Engineer: The target is 8-oxo-dGTP diphosphatase from Cyclobacteriaceae: MCNTLQVVCAIIVQNNRVLCAQRAENMSLPLKWEFPGGKIEPGESPENCLKREIKEELNLFIEVGKRLKSNVHTYGEGRQIELIPFLARIKGGDLQVREHKQVIWKGFHDLKNLDWAEADIPIMRVFVKNHSQIE

The starting nanobody, numbered sequentially along its chain, is: QLQLVESGGGLVQAGGSLRLSCTASGSTFVMGWFRQGPGKEREFVAVIYWEGGTTYYVDSVKGRFTISRDNAKNTLYLQMNSLKSEDTAVYYCAAYVNPRDGDAYWGKGTRVTVSS

Computed backbone of the complex, before any changes:
């Protein structure tokens, strides 16, 4: 029986840049880069989870847009994560990095230059492919 | 329940070396070392990833400390060379079992004292 942890993440786009977050040293994937988000709680919709997580982590209010294709990644001895991405945009709040080591706004062509968490890599690559025409 | 047992701490003169060990009772996907000096908060020292063996170090120990692991023995090591008085701390082994879950397992710690 497969034990898969479901995590939502936000691809937050503003001014043709994407908000990228570096995990803090005390997090389970230390110092890797990710699209911010978190684990879905019992009884919580993916969209509400994402709104809650982004508010808690970054002090931002987001509008959750299109759900994109998820990525299932296996860590070591059968530990699986399903990372479920949504497009999102900022509706309010003042950016405040509460849990991550840092955040940066990256242009679409520069996304590949970060040391992404393994589960995020396919999502980042598909996003770049689908949005590279704006260059 | 994952258990972590550190060893190898002790008293050492500045410039000397120590090797810390941490044995885990089961499989992990990421292991690392943290330390807490007198009157300070616990701070990150080094981490090693299960896959690929990627390592990260805090700047103050780069070039002096080497993290490694023996997967067959579920054992994590920290080789500490060129020790400084600033390295005096209780060193804690940490292990992360679930990706994207914030809960870590911690050892009881092993004390390292660097005398000048």
């Amino acid at each position: 029986m497969c034990n898969t942890l479901q995590v939502v993440c936000a691809i937050i786009v503003q001014n043709n840049r994407v908000l990228c977050a570096q995990r803090a040293e005390n997090m389970s994937l230390p110092l890797k880069w990710e699209f911010p988000g978190g684990k879905i709680e019992p009884g919580e919709s993916p969209e509400n989870c994402l709104k809650r997580e982004i508010k808690e982590e970054l002090n931002l209010f987001i509008e959750v847009g299109k759900r994109l294709k998820s990525n299932v990644h296996t860590y070591g001895e059968g530990r699986q994560i399903e990372l479920i991405p949504f497009l999102a945009r900022i509706k309010g709040g003042d950016l405040q990095v509460r849990e991550h080591k840092q955040v940066i706004w990256k242009g679409f062509h520069d996304l590949k230059n970060l040391d992404w968490a393994e589960a995020d890599i396919p999502i980042m690559r598909v996003f770049v492919k689908n949005h590279s025409q704006i260059e | 329940q994952l258990q972590l047992v550190e060893s190898g701490g002790g008293l050492v003169q500045a410039g000397g070396s120590l090797r810390l060990s941490c044995t885990a009772s089961g499989s992990t996907f990421v292991m690392g070392w943290f330390r807490q000096g007198p009157g300070k908060e616990r701070e990150f020292v080094a981490v090693i990833y299960w896959e690929g063996g990627t390592t990260y170090y805090v700047d103050s120990v780069k070039g002096r400390f080497t993290i490694s692991r023996d997967n067959a023995k579920n054992t994590l090591y920290l080789q500490m060379n060129s020790l400084k008085s600033e390295d005096t701390a209780v060193y804690y082994c940490a292990a992360y079992v679930n990706p994207r879950d914030g809960d870590a397992y911690w050892g009881k710690g092993t004390r390292v004292t660097v005398s000048s």

Analyst: All structures and binding effects here are computed, and none has been tested experimentally.

Engineer: What does T28S+Y49V do? Binder T28 only grazes target R79, while Y49 rests against target L29, P30 and K32 and hydrogen-bonds to the P30 backbone.

Analyst: The pair is predicted to be harmless but no help, so the starting design remains the baseline. S28 still grazes R79, and V49 has no lasting contact. Binder V30, F44 and Y56 each lose a contact, while P99 gains one with target I81. The contacts don't explain why these losses are tolerated.

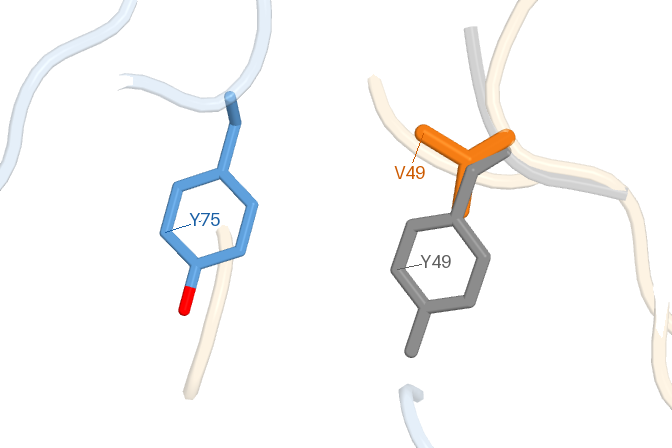
Y49V and target Y75, with the old binder overlaid on the new pose, the old side chain gray, the new one orange and the target blue. In every panel, a dashed line is a polar contact in that particular model; the text follows the consensus of the predictions, so the two can differ.

Engineer: Binder Y96 lies along target loop residues N26, M27 and S28. How does Y96I fare?

Analyst: It scores below the baseline and is dropped. The mutant cannot be placed reliably on the target, so its contacts are unknown. A broad ring may cover this loop better than a branched side chain.

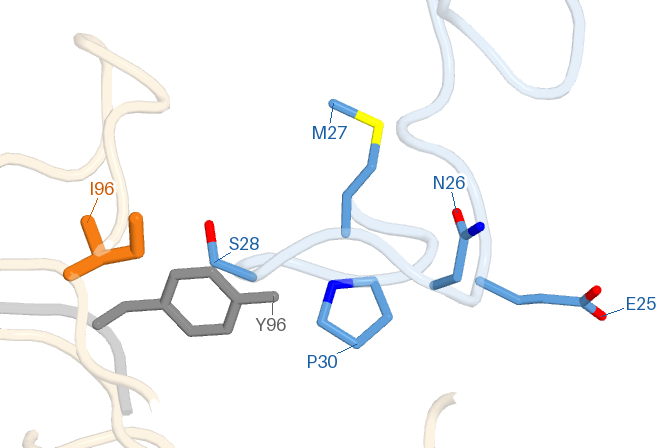
Y96I with target E25, N26, M27, S28 and P30.

Engineer: And Y56V? That tyrosine touches target L31 and hydrogen-bonds to D115.

Analyst: It is predicted to weaken binding, so Y56 stays. Again there is no trustworthy pose, but valine is shorter and has no hydroxyl, so it probably cannot serve both partners.

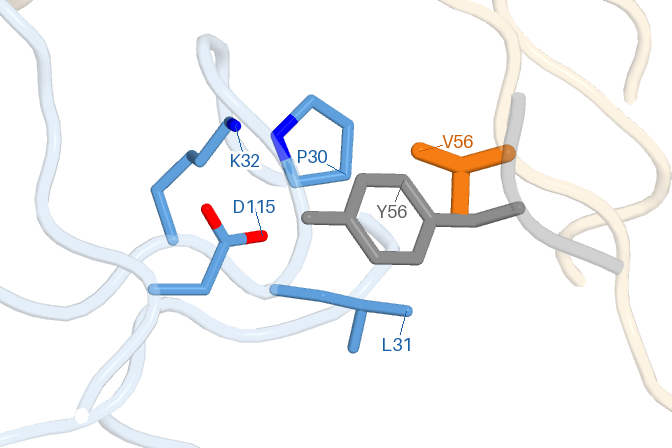
Y56V with target P30, L31, K32 and D115.

Engineer: Binder R100 contacts target V7, L29 and I81, forms salt bridges with E34 and D120, sits near R23, and bonds through its backbone to S28. What about R100Y?

Analyst: This mutant is predicted to bind far more tightly and becomes the baseline. Y100 keeps the hydrophobic contacts and the S28 bond, lies against target R23 and K39, and adds a backbone hydrogen bond to K39. Binder D101 gains a salt bridge with target R79. Aromatic packing and relief from repulsion by R23 probably outweigh the lost salt bridges.

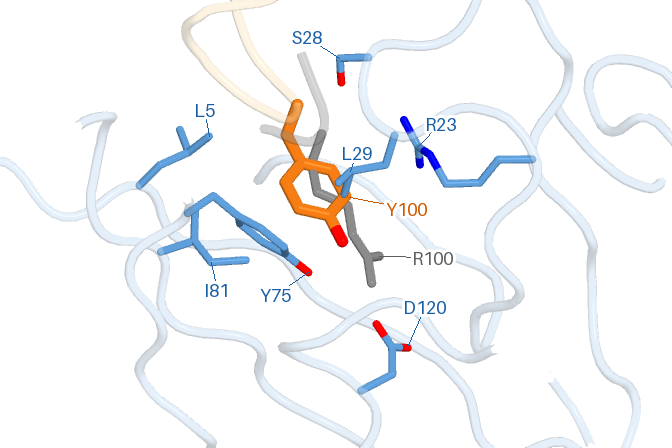
R100Y with target L5, R23, S28, L29, Y75, I81 and D120.

Engineer: What happens with N98A, where the asparagine only brushes target S28 and R79?

Analyst: It scores level with the baseline and is not kept. A98 and binder P99 settle against R79, and the P99 backbone bonds to it. However, Y100 loses contact with target R23 and D101 loses a salt bridge to target K39, so gains and losses may cancel.

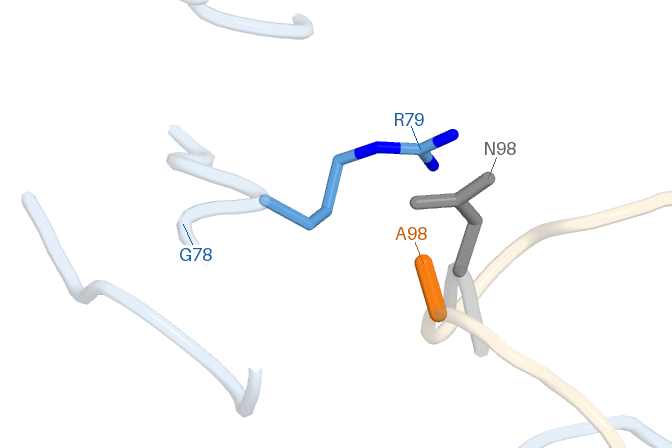
N98A with target G78 and R79.

Engineer: Binder T54 is at the edge of contact with target K32 and D115. Does T54S matter?

Analyst: Predicted binding is essentially unchanged, and T54 stays. Serine hydrogen-bonds to both residues, while binder V47 loses contact with target P30. The new bonds may do little more than replace bonds to water.

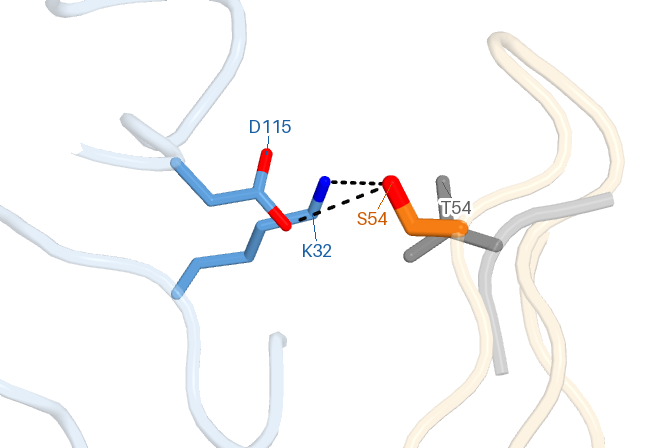
T54S with target K32 and D115.

Engineer: Binder F29 leans on target L29, and binder V30 on target P30. What comes of F29I+V30F?

Analyst: The pair is predicted to destabilize the complex greatly and is discarded. I29 meets target Y75 instead, and F30 spreads across target S28, L29 and P30. Binder Y49 loses its packing with P30, and Y100 loses both interactions with target K39. The larger residue at 30 may displace its neighbors, though either mutation could be responsible.

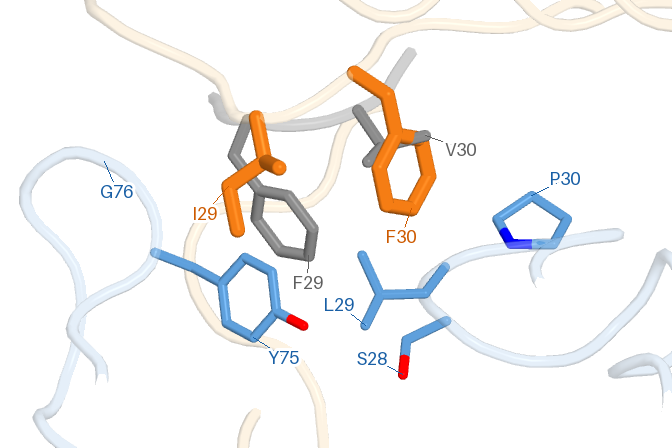
F29I+V30F with target S28, L29, P30, Y75 and G76.

Engineer: What about G102Q? That glycine makes no consistent contact with the target.

Analyst: It is predicted to strengthen binding and joins R100Y in the baseline. Q102 has no consistent contact either. Elsewhere, binder F29, F34 and W50 gain contacts with target R79, N26 and E77, respectively, while Y100 loses target R23 and D101 loses its salt bridges to target K39 and R79. Replacing a flexible glycine may reshape the binder's loop, but the contacts give no direct explanation.

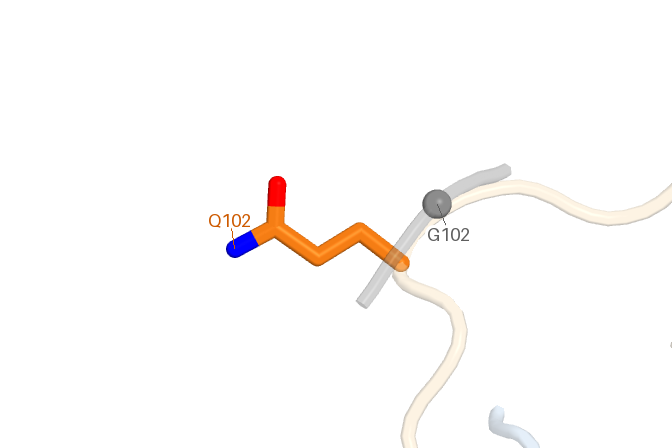
G102Q, with the old binder overlaid on the new pose and no target residue close enough to draw.

Engineer: Binder E51 skims target T74, Y75 and G76. How does E51Y compare?

Analyst: It scores about the same as the baseline, so E51 remains. The new ring rests against target Y75, but that contact apparently adds little.

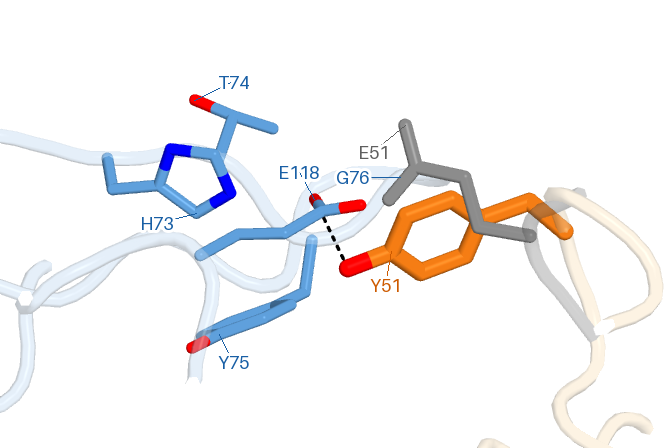
E51Y with target H73, T74, Y75, G76 and E118.

Engineer: Binder Y100 now touches target L5, V7, L29, K39 and I81, with backbone bonds to S28 and K39. The backbone of binder D101 also bonds to S28. What does Y100F+D101S do?

Analyst: This mutant is predicted to bind much more weakly and is set aside. F100 touches target L5, R79 and I81 without either backbone bond, and S101 hardly reaches S28, which now bonds to binder P99. Binder F29, F34 and Y49 lose interactions too. The loop seems to shift, but the missing hydroxyl and the missing aspartate cannot be separated as causes.

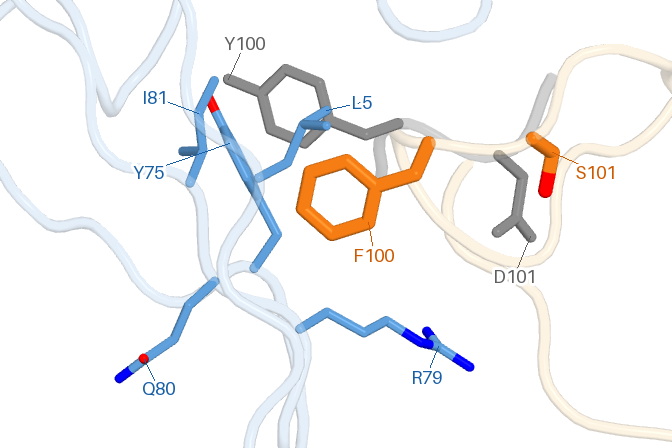
Y100F+D101S, with the old binder overlaid on the new pose, and target L5, Y75, R79, Q80 and I81.

Engineer: And Y100V alone, starting from those same tyrosine contacts?

Analyst: It scores far below the baseline, so Y100 stays. Valine retains only target L5. Binder P99 again bonds to target S28, while F29, F34 and W50 lose contacts. Valine is probably too short to span this largely hydrophobic patch.

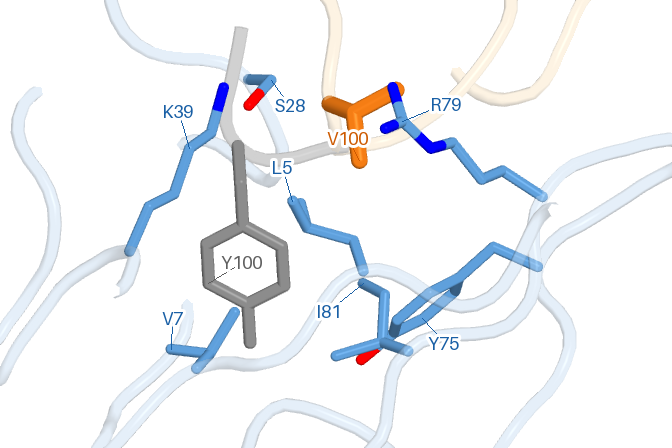
Y100V with target L5, V7, S28, K39, Y75, R79 and I81.

Engineer: Binder F29 touches target L29, Y75 and R79. Binder Y96 covers target N26, M27 and S28 and bonds to the N26 backbone. What about F29Y+Y96T?

Analyst: Together they are predicted to be harmful, and neither is kept. Y29 trades R79 for target G76, and T96 only grazes S28. Binder F34, W50 and Y56 lose interactions, and E51 approaches the like-charged target E118, although Y100 gains target Y75. Losing the ring at 96 is a plausible cause, consistent with Y96I, but F29Y may contribute.

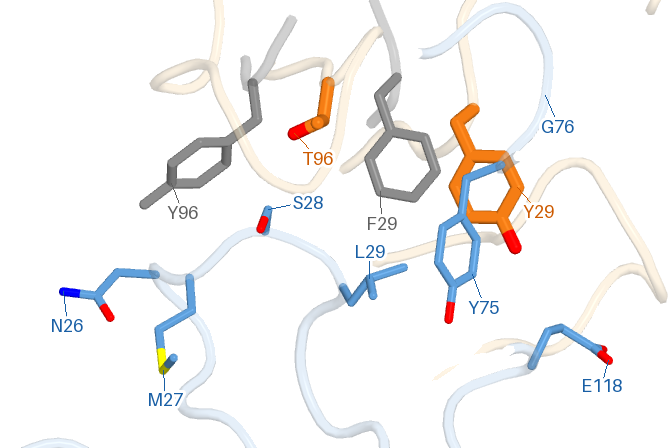
F29Y+Y96T with target N26, M27, S28, L29, Y75, G76 and E118.

Engineer: Binder G52 has no stable target contact, and N98 now hydrogen-bonds to target R79. How does G52S+N98A fare?

Analyst: The combination is predicted to stabilize the complex, and both mutations enter the baseline. S52 has no stable contact either, A98 sits against R79, and binder W50 loses target E77. N98A alone was neutral, which hints at a role for S52, perhaps in restraining its loop. That comparison predates G102Q, however, so the credit stays with the pair.

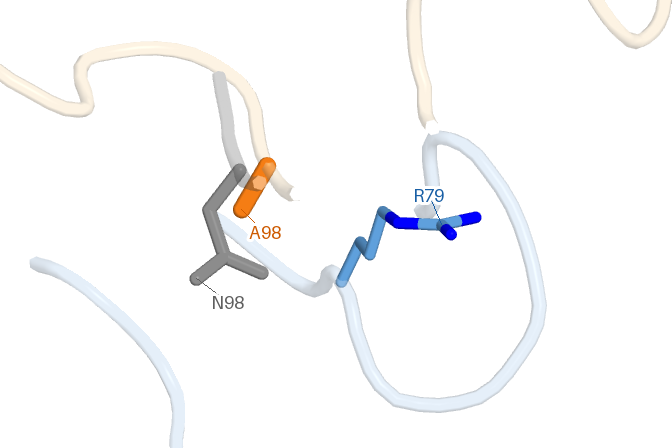
N98A with target R79.

Engineer: What does V30N do to the valine's contact with target P30, and to binding?

Analyst: It is predicted to weaken binding sharply, so V30 is retained. Asparagine gives up the P30 contact and hydrogen-bonds to the backbone of target S28. That bond probably cannot repay the lost packing and the cost of burying a polar group.

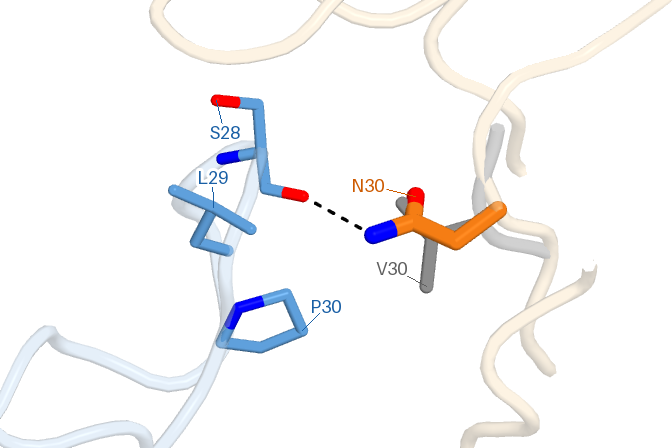
V30N with target S28, L29 and P30.

Engineer: Binder Y56 lies against target L31 and now bonds to both K32 and D115. What about Y56Q?

Analyst: The mutant scores far below the baseline and is dropped. Glutamine keeps the L31 contact but makes neither bond, and binder Y49 loses its bond to the backbone of target L29. Taken with Y56V, this suggests the site needs a rigid ring holding a hydroxyl at the proper distance.

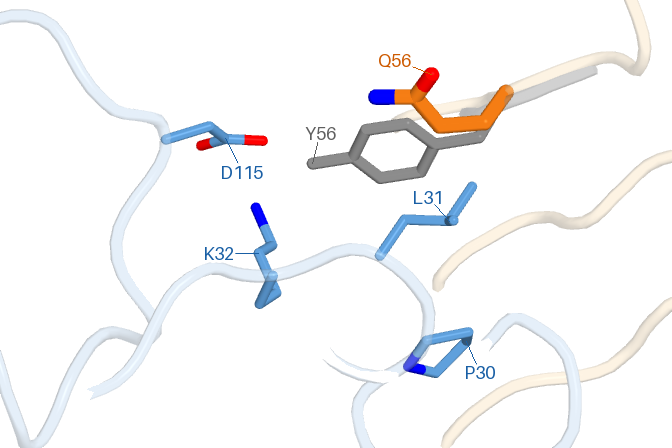
Y56Q with target P30, L31, K32 and D115.

Engineer: Which design ranks highest overall?

Analyst: G52S+N98A+R100Y+G102Q, which has a confidently modeled interface and is predicted to bind far more tightly than the start. Its sequence is: QLQLVESGGGLVQAGGSLRLSCTASGSTFVMGWFRQGPGKEREFVAVIYWESGTTYYVDSVKGRFTISRDNAKNTLYLQMNSLKSEDTAVYYCAAYVAPYDQDAYWGKGTRVTVSS

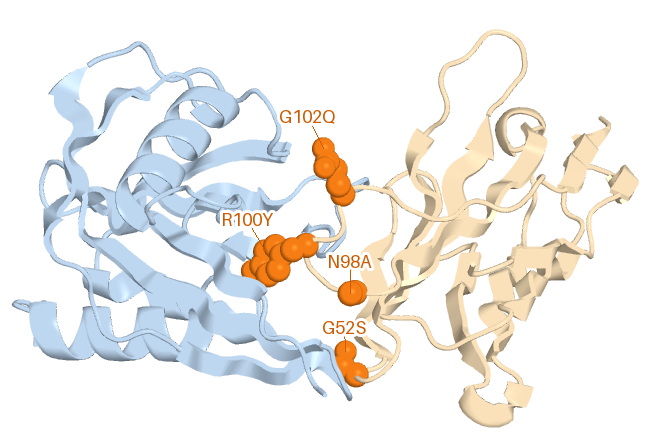
The final complex, with the target pale blue, the binder pale orange and side chains that differ from the start as orange spheres.

Engineer: What does this target want from a binder?

Analyst: The predictions favor three tyrosines. Binder Y100 spans target L5, V7, L29, K39 and I81 without bringing positive charge near R23. Y96 covers the target loop from N26 to S28, and Y56 combines packing against target L31 with bonds to K32 and D115. They also favor a compact nonpolar residue at binder position 30, against target P30. Binder F29 and D101 are prudent to keep, though neither was changed alone. Q102, and S52 together with A98, appear helpful, perhaps through loop shape.

The predictions argue against shrinking those three tyrosines, restoring arginine at 100, or making position 30 polar. Extra contacts at binder positions 51 and 54 bring no predicted gain, and Y49 appears more replaceable than its contacts suggest.